User: The target is a VapC family toxin from a type II toxin-antitoxin system in a Chlorobiales bacterium.

Target sequence, possibly a single domain: MMLLDTNIFLEILLQQSKEALAKTFINSQKKGSLFLSNYSLDSIGLKLYWTKKMNLLDQFGYDLKAAEISLLTLGTDDLSTLASDLQKWKLDFDDAYQYTLAKKHGLDLVSFDTDFDKTDLKRIEPQ

Starting minibinder, 85 residues: NLEEGFSEETKMMVRWFRRKENKYLVRVENAEDEDFEENEEFVEGLLEEFEEAKELQEEDEDLIAVLEELIEELEEAREEYRARQ

Predicted starting complex, target first:
């Protein structure tokens, strides 16, 4: 069970240099084993918005459904934990949100961002 | 707060770019010696992204002004980081 970080989806949607690695990784996973945070969804939406690529939003939704990628979110009861994790690991807020969500649900993190390696969270980088 | 007069769309985009800048500032504040090459690649990508935003949002003068400020701040932070190496 794994949480996909924002950069995994952006590589695919924007056809960046690691697109093939991200696609191959996702396609190799058991359906229903992958998750996306509401925070990543917001970030992806804003990136598509200012790049004038909102036409990709429908395709993104279709891809999430086809891969059975489920959405997760922190609740208000998680805010004390988030505040503690942010201070403990010296992460920026975006990374702290992903960390806290992954730990709450016992998920490994799939990300190209090595900054998580300073934490006790297992990071999986698509090869 | 100079940003209070921005449109709501401009405010949303400004918040997004300020968060991206903060990610770099946090990375270099907490960096180990072996992180240098990766952090240089990170900020180069970020600067390219901010310049792209200026092109794609060329009619949003408020956003462009903020992006120019953020680019200067990123370049200053990068030079300070390089000097510590």

What is the site like?

Advisor: It combines a helical patch around the target's Leu46, Tyr49 and Trp50 with an acidic region including Asp92, Asp95, Asp113 and Asp115. The binder's first two helices face them. Every structure and outcome here is computed, and none has been checked by experiment.

User: The first round is W16Y. In helix 1, the binder's Trp16 rests against the target's Leu46, Lys47 and Trp50. What happens?

Advisor: The swap is predicted to be helpful, making this design the incumbent, the best so far. Tyr16 keeps those partners and adds the target's Ser43. Its smaller ring may fit this setting more easily.

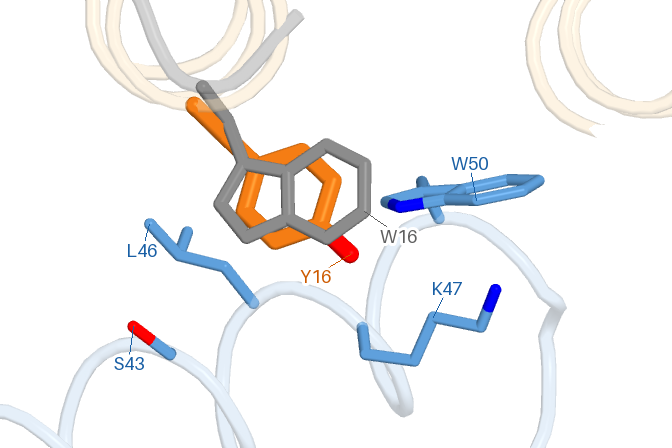
W16Y beside the target's Ser43, Leu46, Lys47 and Trp50, with the old side chain gray, the new one orange and target residues blue. These views use one predicted model apiece and draw its polar contacts as dashes; only those that persist from model to model count as bonds in the text.

User: And Q57N? The binder's Gln57, in helix 2, touches the target's Trp50 and hydrogen-bonds to its backbone.

Advisor: It is predicted to be harmless but no gain, so Gln57 stays. Asparagine keeps the backbone bond and trades the packing for a hydrogen bond to the target's Lys52, perhaps an even exchange.

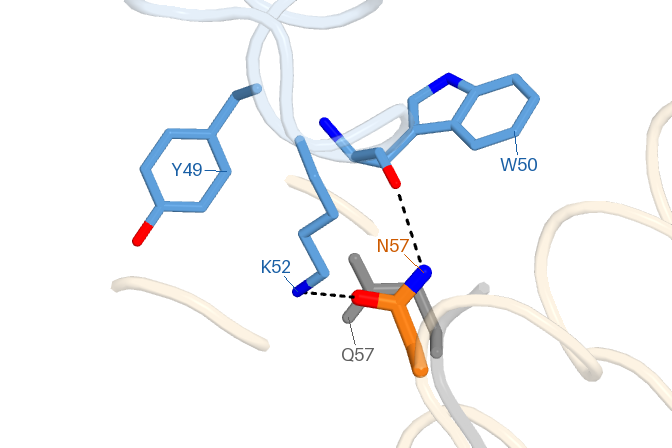
Q57N with the target's Tyr49, Trp50 and Lys52.

User: What about R19Y? Arg19 in binder helix 1 forms a salt bridge with the target's Asp42, and both leans on and hydrogen-bonds to its Tyr39.

Advisor: This variant is predicted to bind far worse and is dropped. No reliable binding arrangement emerges. Losing the positive charge beside Asp42 is a plausible cause.

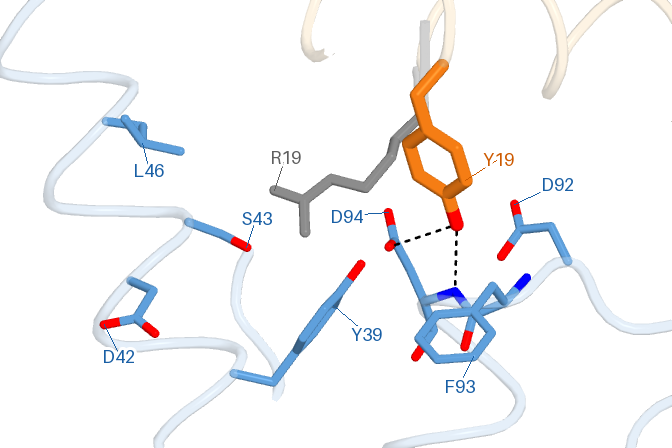
R19Y near the target's Tyr39, Asp42 and Asp94.

User: Next is L2N/M12A/I64V. The binder's Met12, in helix 1, touches the target's Leu46, while Leu2 in a loop and Ile64 in helix 3 make no lasting contact.

Advisor: Together they are predicted to be helpful, and all are carried forward. Ala12 still meets Leu46, Asn2 and Val64 remain off the interface, and the binder's Arg19 now touches the target's Asp94. No single swap can be given the credit.

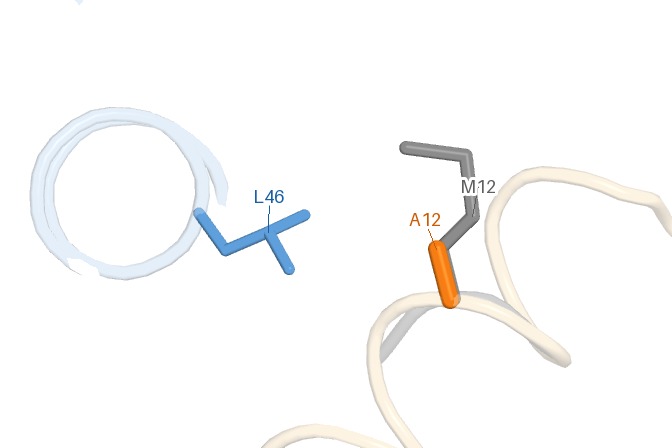
M12A beside the target's Leu46.

User: How does K23Y fare? From helix 1, the binder's Lys23 lies against the target's Asp92 and forms salt bridges with Asp92, Asp95 and Asp113.

Advisor: Predicted binding is much worse, so lysine stays. Tyr23 touches Asp92 and Asp95 and hydrogen-bonds to Asp95 and Asp113, while the binder's Arg19 leaves the target's Asp94. Neutral hydrogen bonds probably cannot replace a positive charge among so many carboxylates.

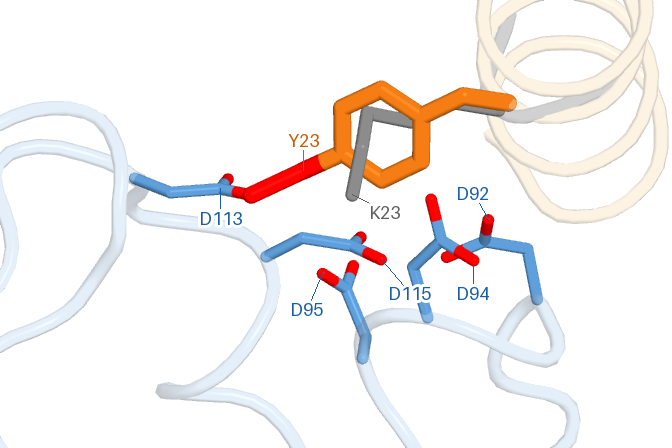
K23Y among the target's Asp92, Asp95 and Asp113.

User: Then N30H. Asn30 in binder helix 1 sits against the target's Lys90 and hydrogen-bonds to its backbone.

Advisor: The swap is predicted to be neutral, and the incumbent stands. His30 keeps the packing without the hydrogen bond, suggesting that bond matters little. The binder's Lys23 also loses its bridge to the target's Asp113.

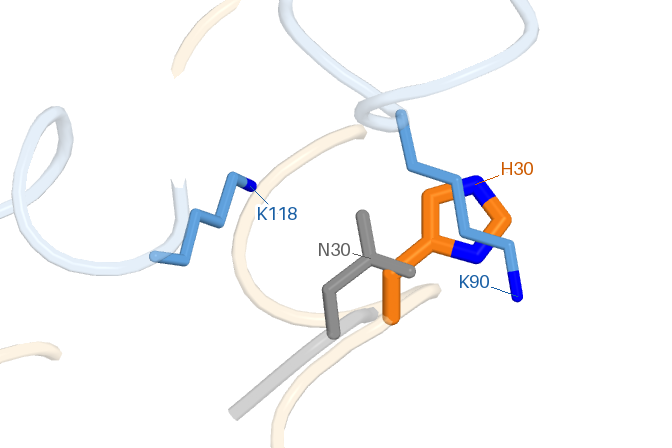
N30H with the target's Lys90 and Lys118.

User: What does A53G do? The binder's Ala53, in helix 2, presses on the target's Trp50.

Advisor: It is predicted to bind better and becomes the incumbent. Gly53 only grazes Trp50, and the binder's Tyr16 loses touch with the target's Ser43, so the contacts don't explain the gain. Glycine usually destabilizes helices, but here it may leave useful room for the indole ring.

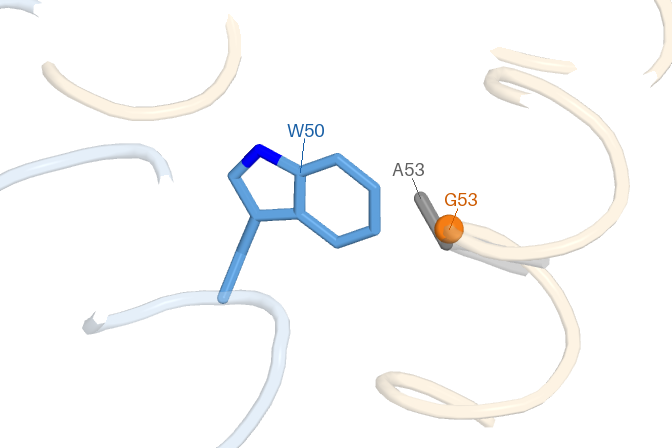
A53G beside the target's Trp50.

User: And G53I, replacing that glycine and its faint contact with the target's Trp50?

Advisor: Isoleucine is predicted to be very harmful, so glycine remains. The binder no longer adopts a dependable position on the target. A branched side chain likely crowds Trp50, which fits glycine also outdoing alanine.

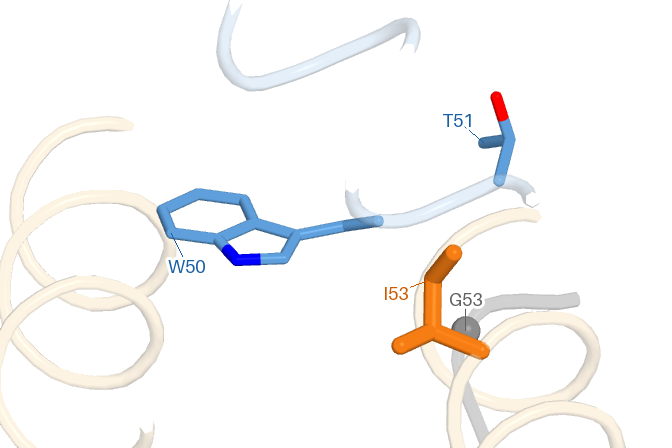
G53I with the target's Trp50 and Thr51.

User: Now M13A. Met13 in binder helix 1 lies across the target's Tyr49 and Trp50.

Advisor: The design is predicted to bind far worse and is set aside. Ala13 reaches only Trp50. The binder's Glu8 and Ala12 pick up Tyr49 and its Glu9 pairs with the target's Lys52, but its Arg19 and Glu49 lose the target's Tyr39 and Trp50, respectively. Methionine's long, nonpolar chain probably holds the helix in place.

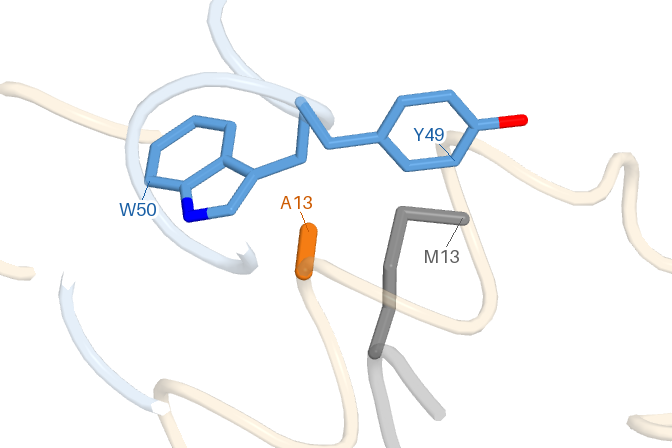
M13A against the target's Tyr49 and Trp50.

User: What of Y16E? The binder's Tyr16 currently contacts the target's Leu46, Lys47 and Trp50.

Advisor: It is predicted to be severely harmful and is not kept. Glu16 hydrogen-bonds to the target's Ser43 and touches Leu46, but loses Lys47 and Trp50. A carboxylate is likely a poor substitute for a ring on this largely nonpolar surface.

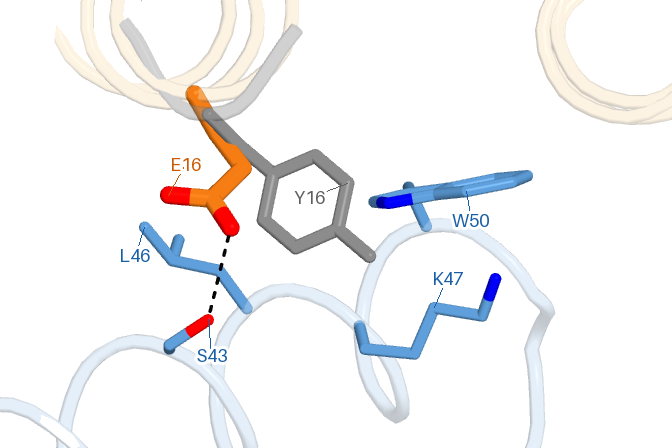
Y16E with the target's Ser43, Leu46, Lys47 and Trp50.

User: And Y16W, putting the original residue back against those same partners?

Advisor: This time the two are predicted to bind about equally, and tyrosine stays. Trp16 keeps the packing and adds contact and hydrogen bonds with the target's Ser43. Elsewhere, the binder's Ala12 meets the target's Leu46, and its Arg27 pairs with the target's Asp115. Tyrosine's earlier advantage seems to depend on the surrounding sequence.

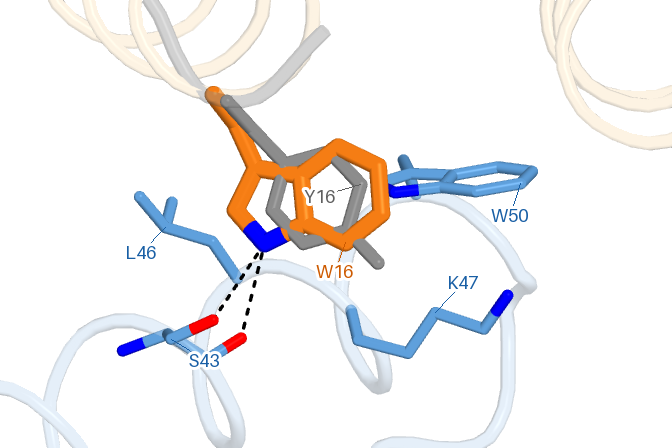
Y16W with the target's Ser43, Leu46, Lys47 and Trp50.

User: How about E38K? In helix 2, the binder's Glu38 touches and hydrogen-bonds to the target's Thr114.

Advisor: Reversing the charge is predicted to be helpful, giving a new incumbent. Lys38 keeps a hydrogen bond to Thr114 and forms a salt bridge with the target's Asp115. The binder's Arg27 gains bridges to the target's Asp95 and Asp115, though its Asn30 loses the backbone bond to the target's Lys90. A positive charge probably suits this acidic region better.

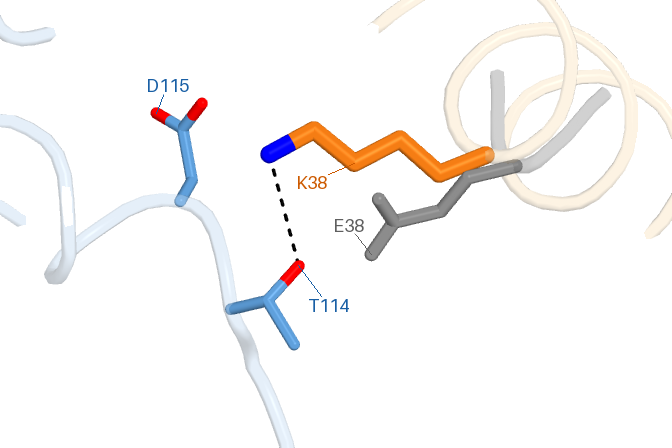
E38K beside the target's Thr114 and Asp115.

User: Then Y16F, removing the hydroxyl from the binder's ring that meets the target's Leu46, Lys47 and Trp50?

Advisor: Phenylalanine is predicted to be harmless, without displacing the incumbent. It keeps those contacts and adds the target's Ser43, while the binder's Arg15 loses a salt bridge to the target's Asp42. The ring apparently matters more than the hydroxyl.

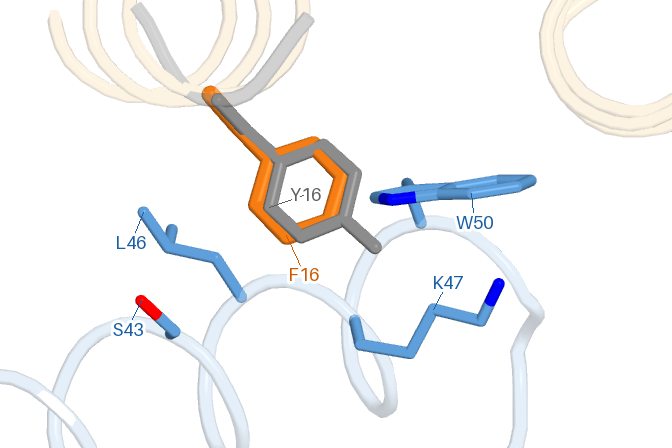
Y16F with the target's Ser43, Leu46, Lys47 and Trp50.

User: What about R27H/N30W/G53I? The binder's Arg27, in helix 1, bridges to the target's Asp95, Asp113 and Asp115. Its Asn30 touches the target's Lys90, and its Gly53 brushes the target's Trp50.

Advisor: The combination is predicted to bind much worse and is discarded. It yields no trustworthy complex. G53I did this alone earlier, so the other swaps cannot be judged, although histidine would give up most of arginine's charge.

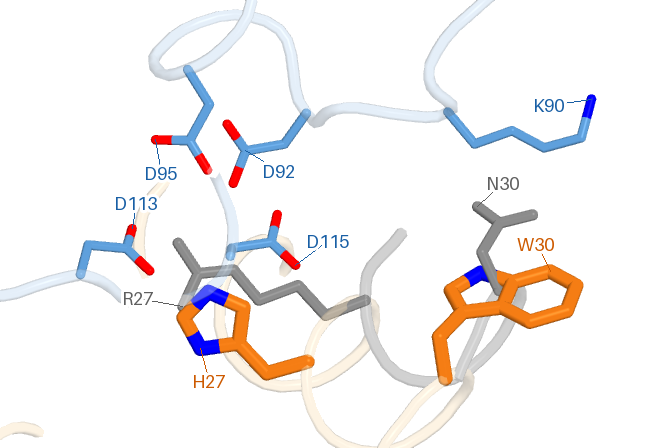
R27H and N30W near the target's Lys90, Asp95, Asp113 and Asp115.

User: And E52N? Glu52 in binder helix 2 rests on the target's Trp50.

Advisor: That is predicted to be harmful, so glutamate stays. Asn52 hardly reaches Trp50, suggesting that the longer side chain supplies useful packing.

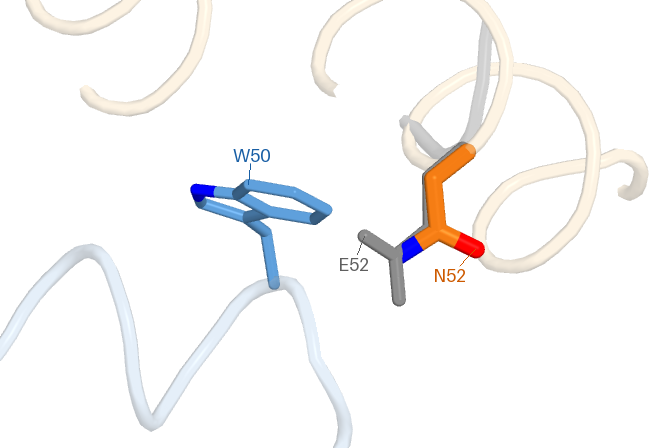
E52N beside the target's Trp50.

User: What does Q57N do on this incumbent? The binder's Gln57 still touches the target's Trp50 and bonds to its backbone.

Advisor: Now it is predicted to bind far worse, with no credible docking, and is rejected. The same swap was harmless earlier. Perhaps glutamine's reach matters more once the binder has Gly53, but other positions have changed too, so the cause is uncertain.

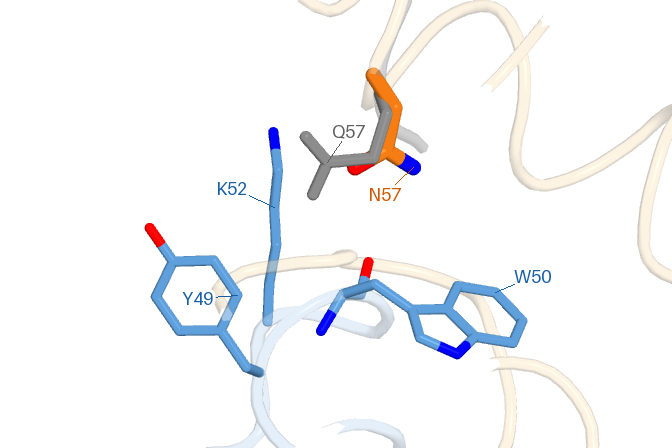
Q57N laid onto the earlier design's pose, with the target's Tyr49, Trp50 and Lys52.

User: Which design is best overall, and what does this target want?

Advisor: The best carries L2N/M12A/W16Y/E38K/A53G/I64V. It is predicted to bind far better than the start, with a confidently modelled interface.

Final sequence: NNEEGFSEETKAMVRYFRRKENKYLVRVENAEDEDFEKNEEFVEGLLEEFEEGKELQEEDEDLVAVLEELIEELEEAREEYRARQ

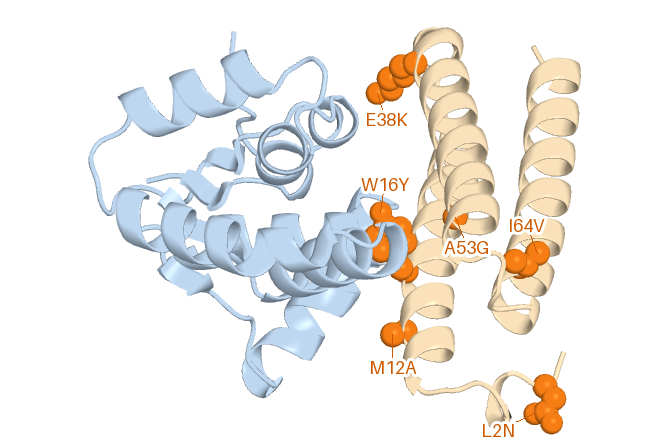
The final complex, with the target pale blue, the binder pale orange and side chains that differ from the start as orange spheres.

The predictions favor close packing around the target's Trp50. On the binder, that means a long nonpolar residue like Met13, an aromatic ring at 16, side chains with the reach of Glu52 and Gln57, and minimal bulk at 53, where glycine does best. The binder's Phe17 and Glu49 also line this patch but were never varied.

They also favor positive binder residues facing the target's aspartates: Arg19 at Asp42, Lys23 at Asp92 and Asp95, and Lys38 at Asp115. The binder's Arg27 fits the pattern, though it was never swapped alone, and position 30 tolerates histidine. The changes to avoid are tyrosine at 19 or 23, glutamate at 16, isoleucine at 53, and shorter side chains at 13, 52 or, in the final design, 57.